Fitting a nanobody to a hydrophobic patch with a charged rim

A binder to this site on a rhodanese domain-containing protein from the Parcubacteria group had to satisfy two kinds of chemistry. Methionine, phenylalanine and isoleucine side chains formed a hydrophobic patch across the target's helices, while acidic and basic residues lay around it. Covering such a patch sheds water favorably, but covering the neighboring charges is costly unless they find polar partners.

The target sequence was: MQVKQLKAEVGSGKDIMIVDVREHDEYEKGEKMDEATNIPMGQMFIEASQGRLPKDKKIITVCKSGTRCQIVAKELKEKGYDIEFLEGGMDAWKGE

The starting nanobody was: QVQLVESGGGLVQAGGSLRLACIASGRTDGRYDTAWFRQAPGKEREFVAAIRWNGGSTYYGESVKGRFTISRDNAKNTVYLQMNRLKPEDTAVYFCAAFGVGDTVDDDDENDLFWGQGTQVTVSS

Computed backbone of the complex, before any changes:
Amino acid sequence: MQVKQLKAEVGSGKDIMIVDVREHDEYEKGEKMDEATNIPMGQMFIEASQGRLPKDKKIITVCKSGTRCQIVAKELKEKGYDIEFLEGGMDAWKGE
Amino acid sequence: QVQLVESGGGLVQAGGSLRLACIASGRTDGRYDTAWFRQAPGKEREFVAAIRWNGGSTYYGESVKGRFTISRDNAKNTVYLQMNRLKPEDTAVYFCAAFGVGDTVDDDDENDLFWGQGTQVTVSS
């Protein structure tokens, strides 16, 4: 998902779950989206395996540059989640 | 720009142990989180374990928690997966992946996802 599209979806109040998959200290020190919940990448895989992530709601993964969030989105999409990643991550988000 | 090579796979009896290594070469001066995944024939790829670039956080899939230990040696650019009390259901190709944390302003080649070629682990009953 491109930054412009995500900003539009957030601005319209769509019911989406935004997950920042950076480590907690990266998340706390870095620029972050107020709309996001922080679940580190490794923990995100654990949450999925325990059935604690919604399958009936769109999930958008965010990280710094798009790499970690892309891997999470790809792996969980194969398991039936409605999930995408923010292309370019927080680096692209703050550049908009 | 980073190459990953897995080693340490092989044939082992149930209850036995193996230690996999994920050895990084090339441009290794960046910060890379590392994860192990596995794929058995006819099954979806499964998350196994992950370790942060500084070794500070580790994560384990439920099927391996308590049996597998992930660790790293930054002097050797190597991440290890110690696999104890192996079961036949652990039989799979094991892949390591490296993820750049991408926090430098100078790194405009930040396609920071690299995969190894995989190493076969076979656990006989």
């Amino acid at each position: 998902m491109q930054v412009k599209q995500l900003k539009a979806e957030v601005g319209s109040g769509k019911d989406i779950m935004i997950v920042d998959v950076r480590e907690h200290d990266e998340y706390e020190k870095g620029e972050k989206m107020d709309e996001a919940t922080n679940i580190p990448m490794g923990q995100m895989f654990i949450e999925a395996s325990q059935g604690r992530l919604p399958k009936d709601k769109k999930i958008i993964t965010v990280c710094k540059s798009g790499t970690r969030c892309q891997i999470v989105a790809k792996e969980l999409k194969e398991k039936g989640y409605d999930i995408e990643f923010l292309e370019g991550g927080m680096d692209a988000w703050k550049g908009e | 720009q980073v190459q990953l090579v897995e080693s340490g796979g092989g044939l082992v009896q149930a209850g036995g142990s193996l230690r996999l290594a994920c050895i990084a070469s090339g441009r290794t001066d960046g910060r890379y989180d590392t994860a192990w995944f596995r794929q058995a024939p006819g099954k979806e790829r499964e998350f196994v374990a992950a370790i942060r670039w500084n070794g500070g956080s580790t994560y384990y899939g439920e099927s391996v928690k308590g049996r597998f230990t992930i660790s790293r040696d930054n002097a050797k650019n190597t991440v290890y997966l110690q696999m104890n009390r192996l079961k036949p259901e652990d039989t799979a190709v094991y892949f390591c992946a490296a993820f750049g944390v991408g926090d430098t302003v100078d790194d405009d080649d930040e396609n920071d996802l690299f995969w190894g070629q995989g190493t076969q682990v076979t656990v006989s009953s």

All structures and outcomes were computed, not measured, and changes in binding reflect how a structure prediction model rated each variant's interface. Residues are numbered sequentially along each chain, without an antibody numbering scheme.

Initially, the binder's framework residues F37 and F47 lay against target F45, while its E44 and R45 paired with target K79 and E75. CDR2 gathered around target E23, and CDR3 covered target M41, T67, R68 and I71. A script chose the mutations, applying each trial to the running best.

Trial 1 introduced F99L + D103R, and the modelled interface deteriorated sharply. In CDR3, F99 had rested on target M41 and I71, whereas D103 had only grazed target K64. The variant could not be placed reliably, and the loss of the ring could not be separated from the charge reversal.

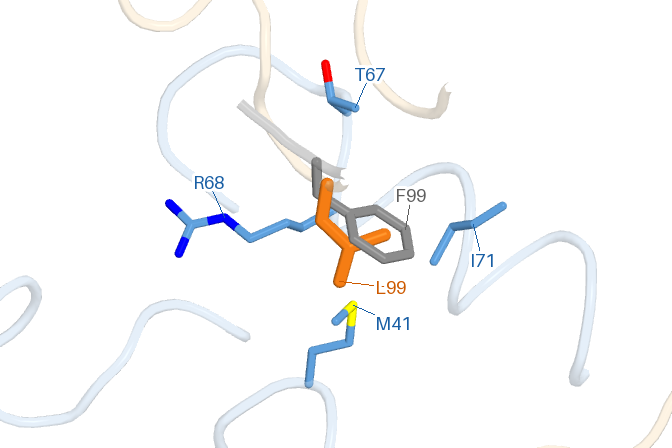
F99L laid onto the earlier pose, with the old side chain in gray, the new one in orange, and target M41, T67, R68 and I71 in blue. Throughout, dashed lines are the polar contacts of just the one model drawn; the text goes by what most predictions agree on, which may be fewer bonds.

In trial 2, D112S scored far below the starting design. This CDR3 aspartate had leaned on target T67, and with serine the model found no dependable binding arrangement. That contact alone did not explain so large a loss.

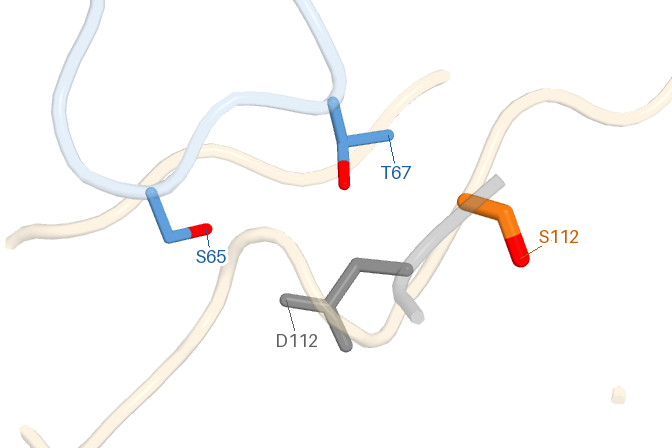
D112S beside target S65 and T67.

Trial 3 combined F99I + L113W, and predicted affinity rose. I99 kept the contact with target I71 and exchanged M41 for T67. Where L113 had met only target I71, tryptophan also reached M41, F45 and E75, hydrogen bonding to the last. Binder R52 and D112 gained salt bridges to target E26 and K74, respectively, although binder F37 left target E75. Broader coverage of the patch may have helped, but neither mutation could be credited alone. Both were carried forward.

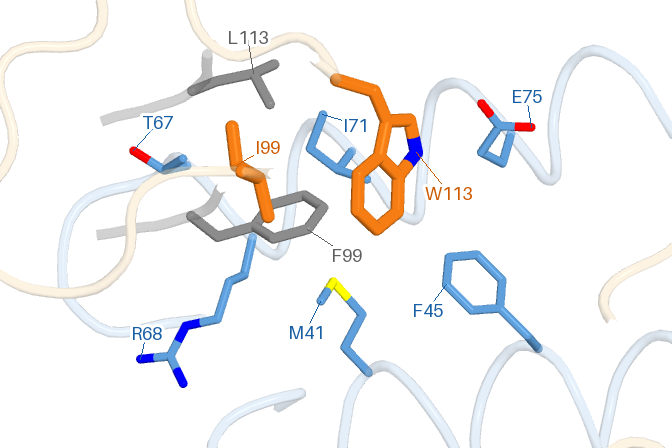
F99I + L113W among target M41, F45, T67, I71 and E75.

With G102S in trial 4, predicted affinity was essentially unchanged. Neither residue at this CDR3 position made a persistent contact with the target, so the hydroxyl apparently had nothing to engage. Glycine was retained.

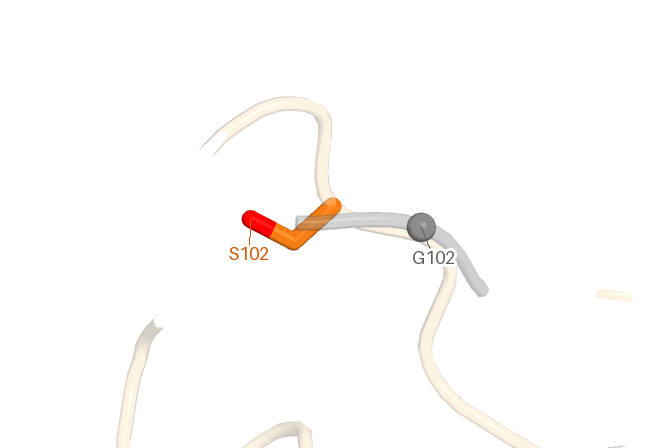
G102S, with no target residue close enough to be drawn.

Trial 5 made D33E in CDR1, and the modelled interface improved. Aspartate had only brushed target M41 and R68, whereas glutamate settled against M41. Its extra methylene plausibly supplied enough packing to outweigh the nearby negative charge of target E23. E33 joined the running best.

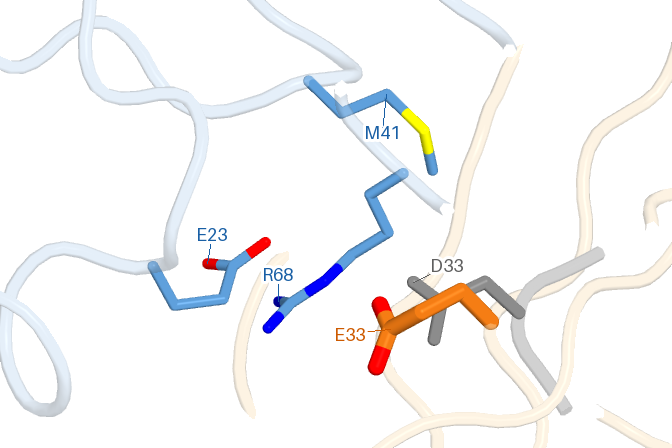
D33E near target E23, M41 and R68.

Y59W, in trial 6, was predicted to destabilize the complex severely. The CDR2 tyrosine had hydrogen bonded to target E23 and lain against E23, P40, G42 and Q43. Tryptophan instead met target M41 and R68 in an altered binding orientation, suggesting that the larger ring, lacking the hydroxyl, did not suit the original niche.

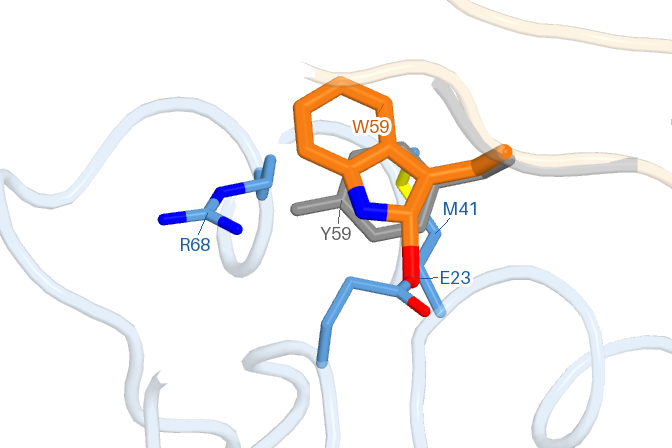
Y59W with target E23, M41 and R68, the old binder laid onto the new pose.

Trial 7 paired S57D + Y59V and was far less likely to bind, by the model. Both original CDR2 residues had hydrogen bonded to target E23, and the variant had no trustworthy placement. Aspartate could have repelled E23, and valine lacked both ring and hydroxyl, but their effects were confounded.

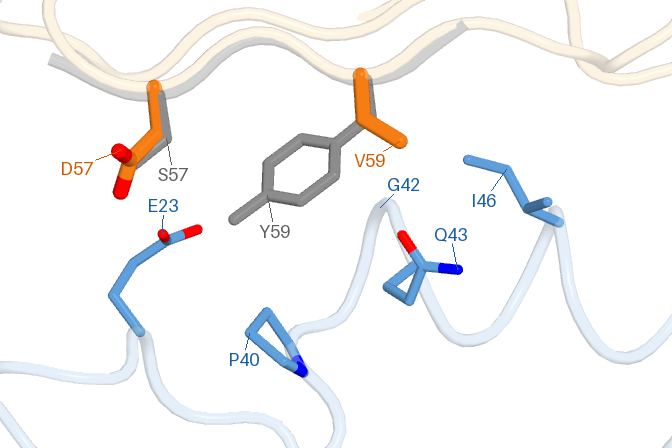
S57D + Y59V laid onto the earlier pose, with target E23, P40, G42, Q43 and I46.

In trial 8, W113A was predicted to stabilize the complex. Alanine kept the contact with target I71 but gave up M41 and F45. Meanwhile, binder I99 gained target M41 and R68, and binder F37 regained target E75, although a salt bridge between binder R45 and target E78 disappeared. Removing bulk seemingly let neighboring side chains seat more closely. A113 was carried forward.

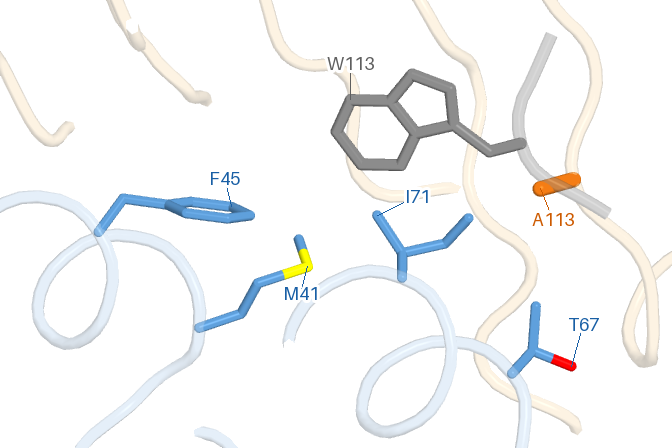
W113A facing target M41, F45, T67 and I71.

Trial 9 tested Y59L, and predicted affinity fell steeply. No reliable complex emerged. Leucine, although hydrophobic, presumably replaced neither the tyrosine's hydrogen bond to target E23 nor its flat surface against target P40, G42 and Q43.

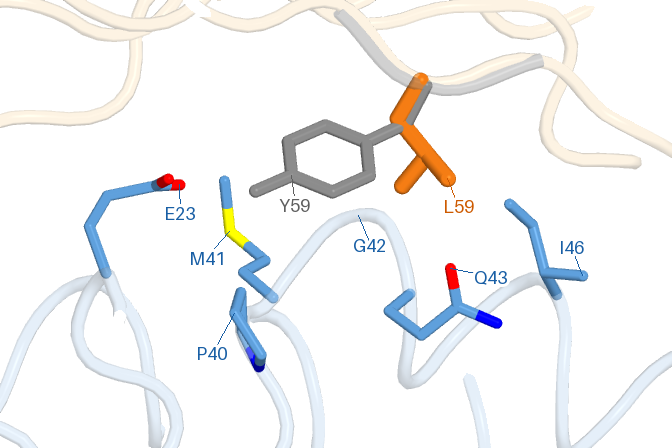
Y59L laid onto the earlier pose, near target E23, P40, G42 and Q43.

Y59K, in trial 10, scored below the running best. Of the tyrosine's target partners, lysine kept only G42, which binder F47 now also touched. A flexible cation may have been more tolerable than leucine near this acidic region, but it formed no salt bridge with target E23.

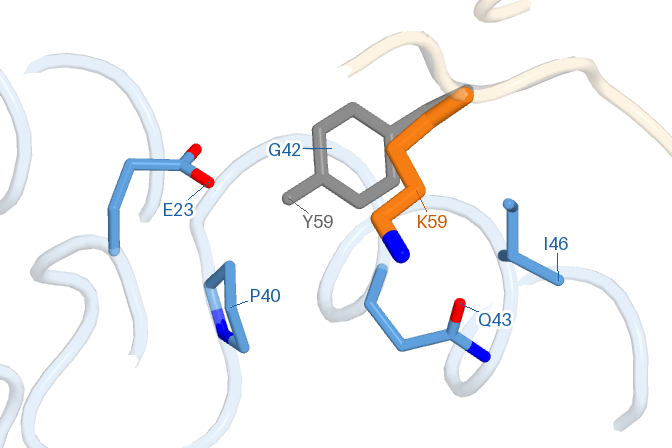
Y59K with target E23, P40, G42, Q43 and I46.

Trial 11 introduced G102T, and the modelled interface deteriorated. In the running best, the backbone of G102 now hydrogen bonded to target K64. Threonine lost that bond and merely skimmed target K64 and S65, although binder W115 gained a contact with target E75. The branched side chain may have disfavored the loop conformation that glycine allowed.

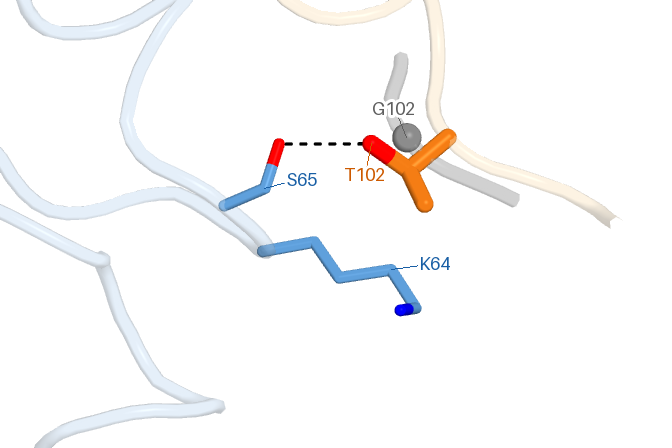
G102T beside target K64 and S65.

In trial 12, Y59V alone scored far below the running best. The model again failed to settle on a placement without the tyrosine's ring and its bond to target E23. Valine was thus sufficient for a loss like that in trial 7, leaving the effect of S57D unknown.

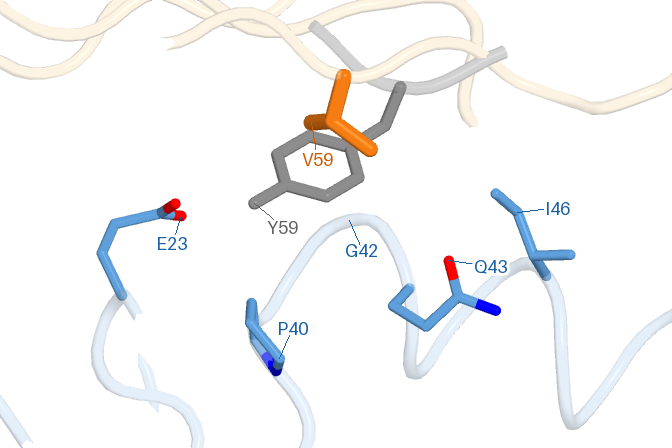
Y59V near target E23, P40, G42, Q43 and I46.

Trial 13 combined V101F + N111D in CDR3, and predicted affinity fell sharply. V101 had rested against target R68, but phenylalanine found no lasting partner. N111 had hydrogen bonded to target S65 and, through the backbone, to T67, whereas aspartate paired with target K74. Neither that salt bridge nor a new contact between binder W115 and target E75 appeared to compensate, and either mutation could have been responsible.

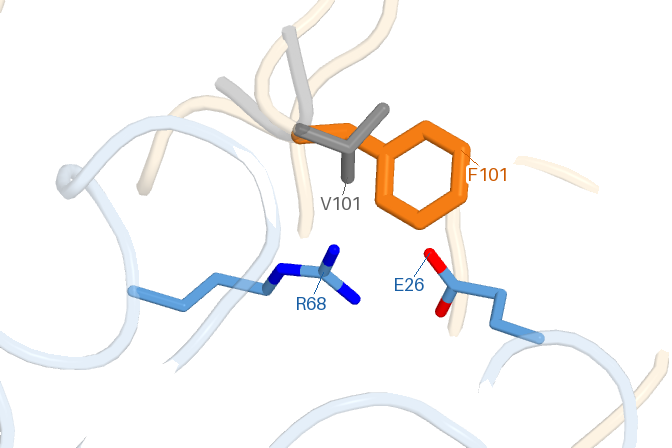
V101F with target E26 and R68.

I99F, in trial 14, made the design much less likely to bind, by the model. The restored phenylalanine held target M41 and I71 but lost T67 and R68, and binder F47 parted from target I46. This single mutation showed a preference for isoleucine in this background, probably because its compact, branched shape fitted the helical surface better.

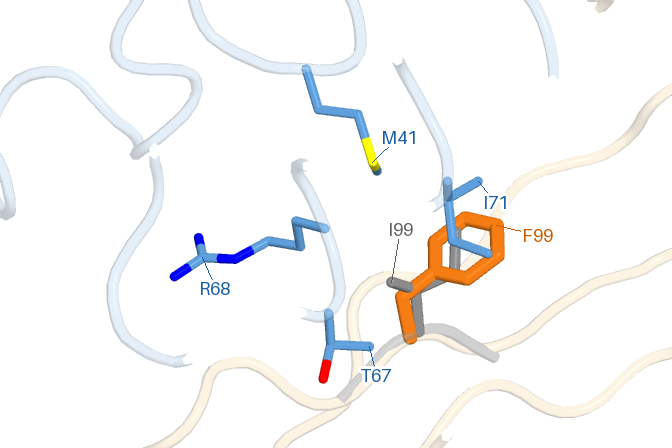
I99F among target M41, T67, R68 and I71.

Trial 15 made R52L in CDR2, which was predicted to destabilize the complex. Leucine still touched target E23 but could not keep the salt bridge to D25. Binder S57 also lost its hydrogen bond to target E23, while binder D103 gained contact with target K64. This acidic edge appeared to reward positive charge beyond simple packing.

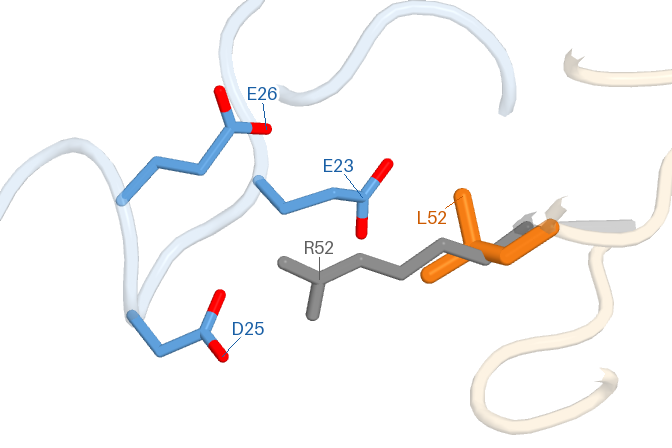
R52L facing target E23, D25 and E26.

With N111G + D112T in trial 16, predicted affinity fell. Glycine gave up the hydrogen bonds to target S65 and T67, making only glancing contact with T67 and Q70. Threonine lost the aspartate's already faint contact with target T67. The missing bonds and a looser loop offered a likely explanation, although neither mutation was isolated.

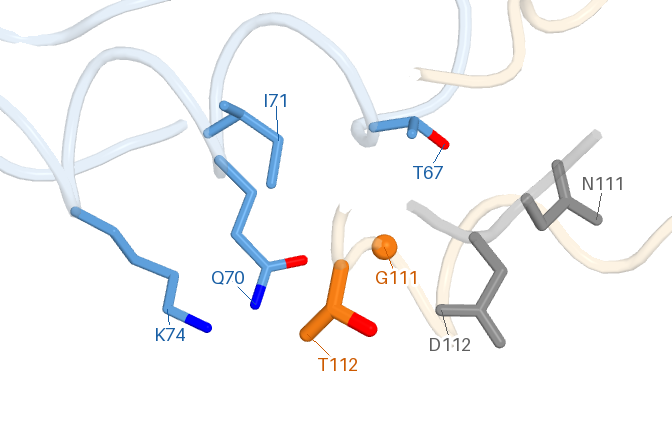
N111G + D112T with target T67, Q70, I71 and K74, the old binder laid onto the new pose.

Trial 17 tested D103T, which scored about level with the running best. Threonine removed a negative charge near target E26 and only lightly met target K64. Any repulsion relieved was apparently minor, and D103 was retained.

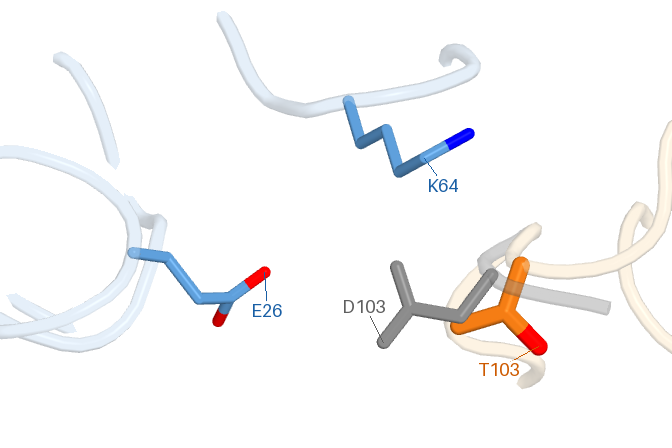
D103T near target E26 and K64.

The best design overall came from trial 8, carried D33E + F99I + L113A relative to the start, and scored far above it, with a confidently predicted interface.

Its sequence was: QVQLVESGGGLVQAGGSLRLACIASGRTDGRYETAWFRQAPGKEREFVAAIRWNGGSTYYGESVKGRFTISRDNAKNTVYLQMNRLKPEDTAVYFCAAIGVGDTVDDDDENDAFWGQGTQVTVSS

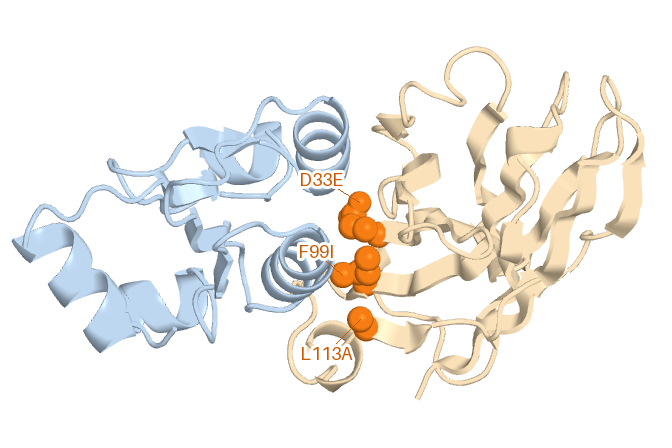
The final complex, with the target in pale blue, the binder in pale orange, and the side chains from D33E + F99I + L113A as orange spheres.

Against this target, the predictions favored close fit over bulk on the hydrophobic patch. Binder position 99 preferred isoleucine to phenylalanine against target M41, T67, R68 and I71, position 113 preferred alanine to tryptophan, and position 33 benefited from glutamate's reach toward target M41. At the acidic edge, the model favored binder Y59, with its ring and hydroxyl, over every replacement tried, and favored the positively charged R52 opposite target D25. In CDR3 it supported keeping G102 and, less certainly because they changed only in pairs, V101 and the hydrogen-bonding N111. The framework aromatics F37 and F47 and the charged E44 and R45 completed the interface but were never varied. The changes to avoid, by these predictions, were replacing Y59, removing the charge at 52, placing large rings at 99 or 113, branching at 102, and serine at 112.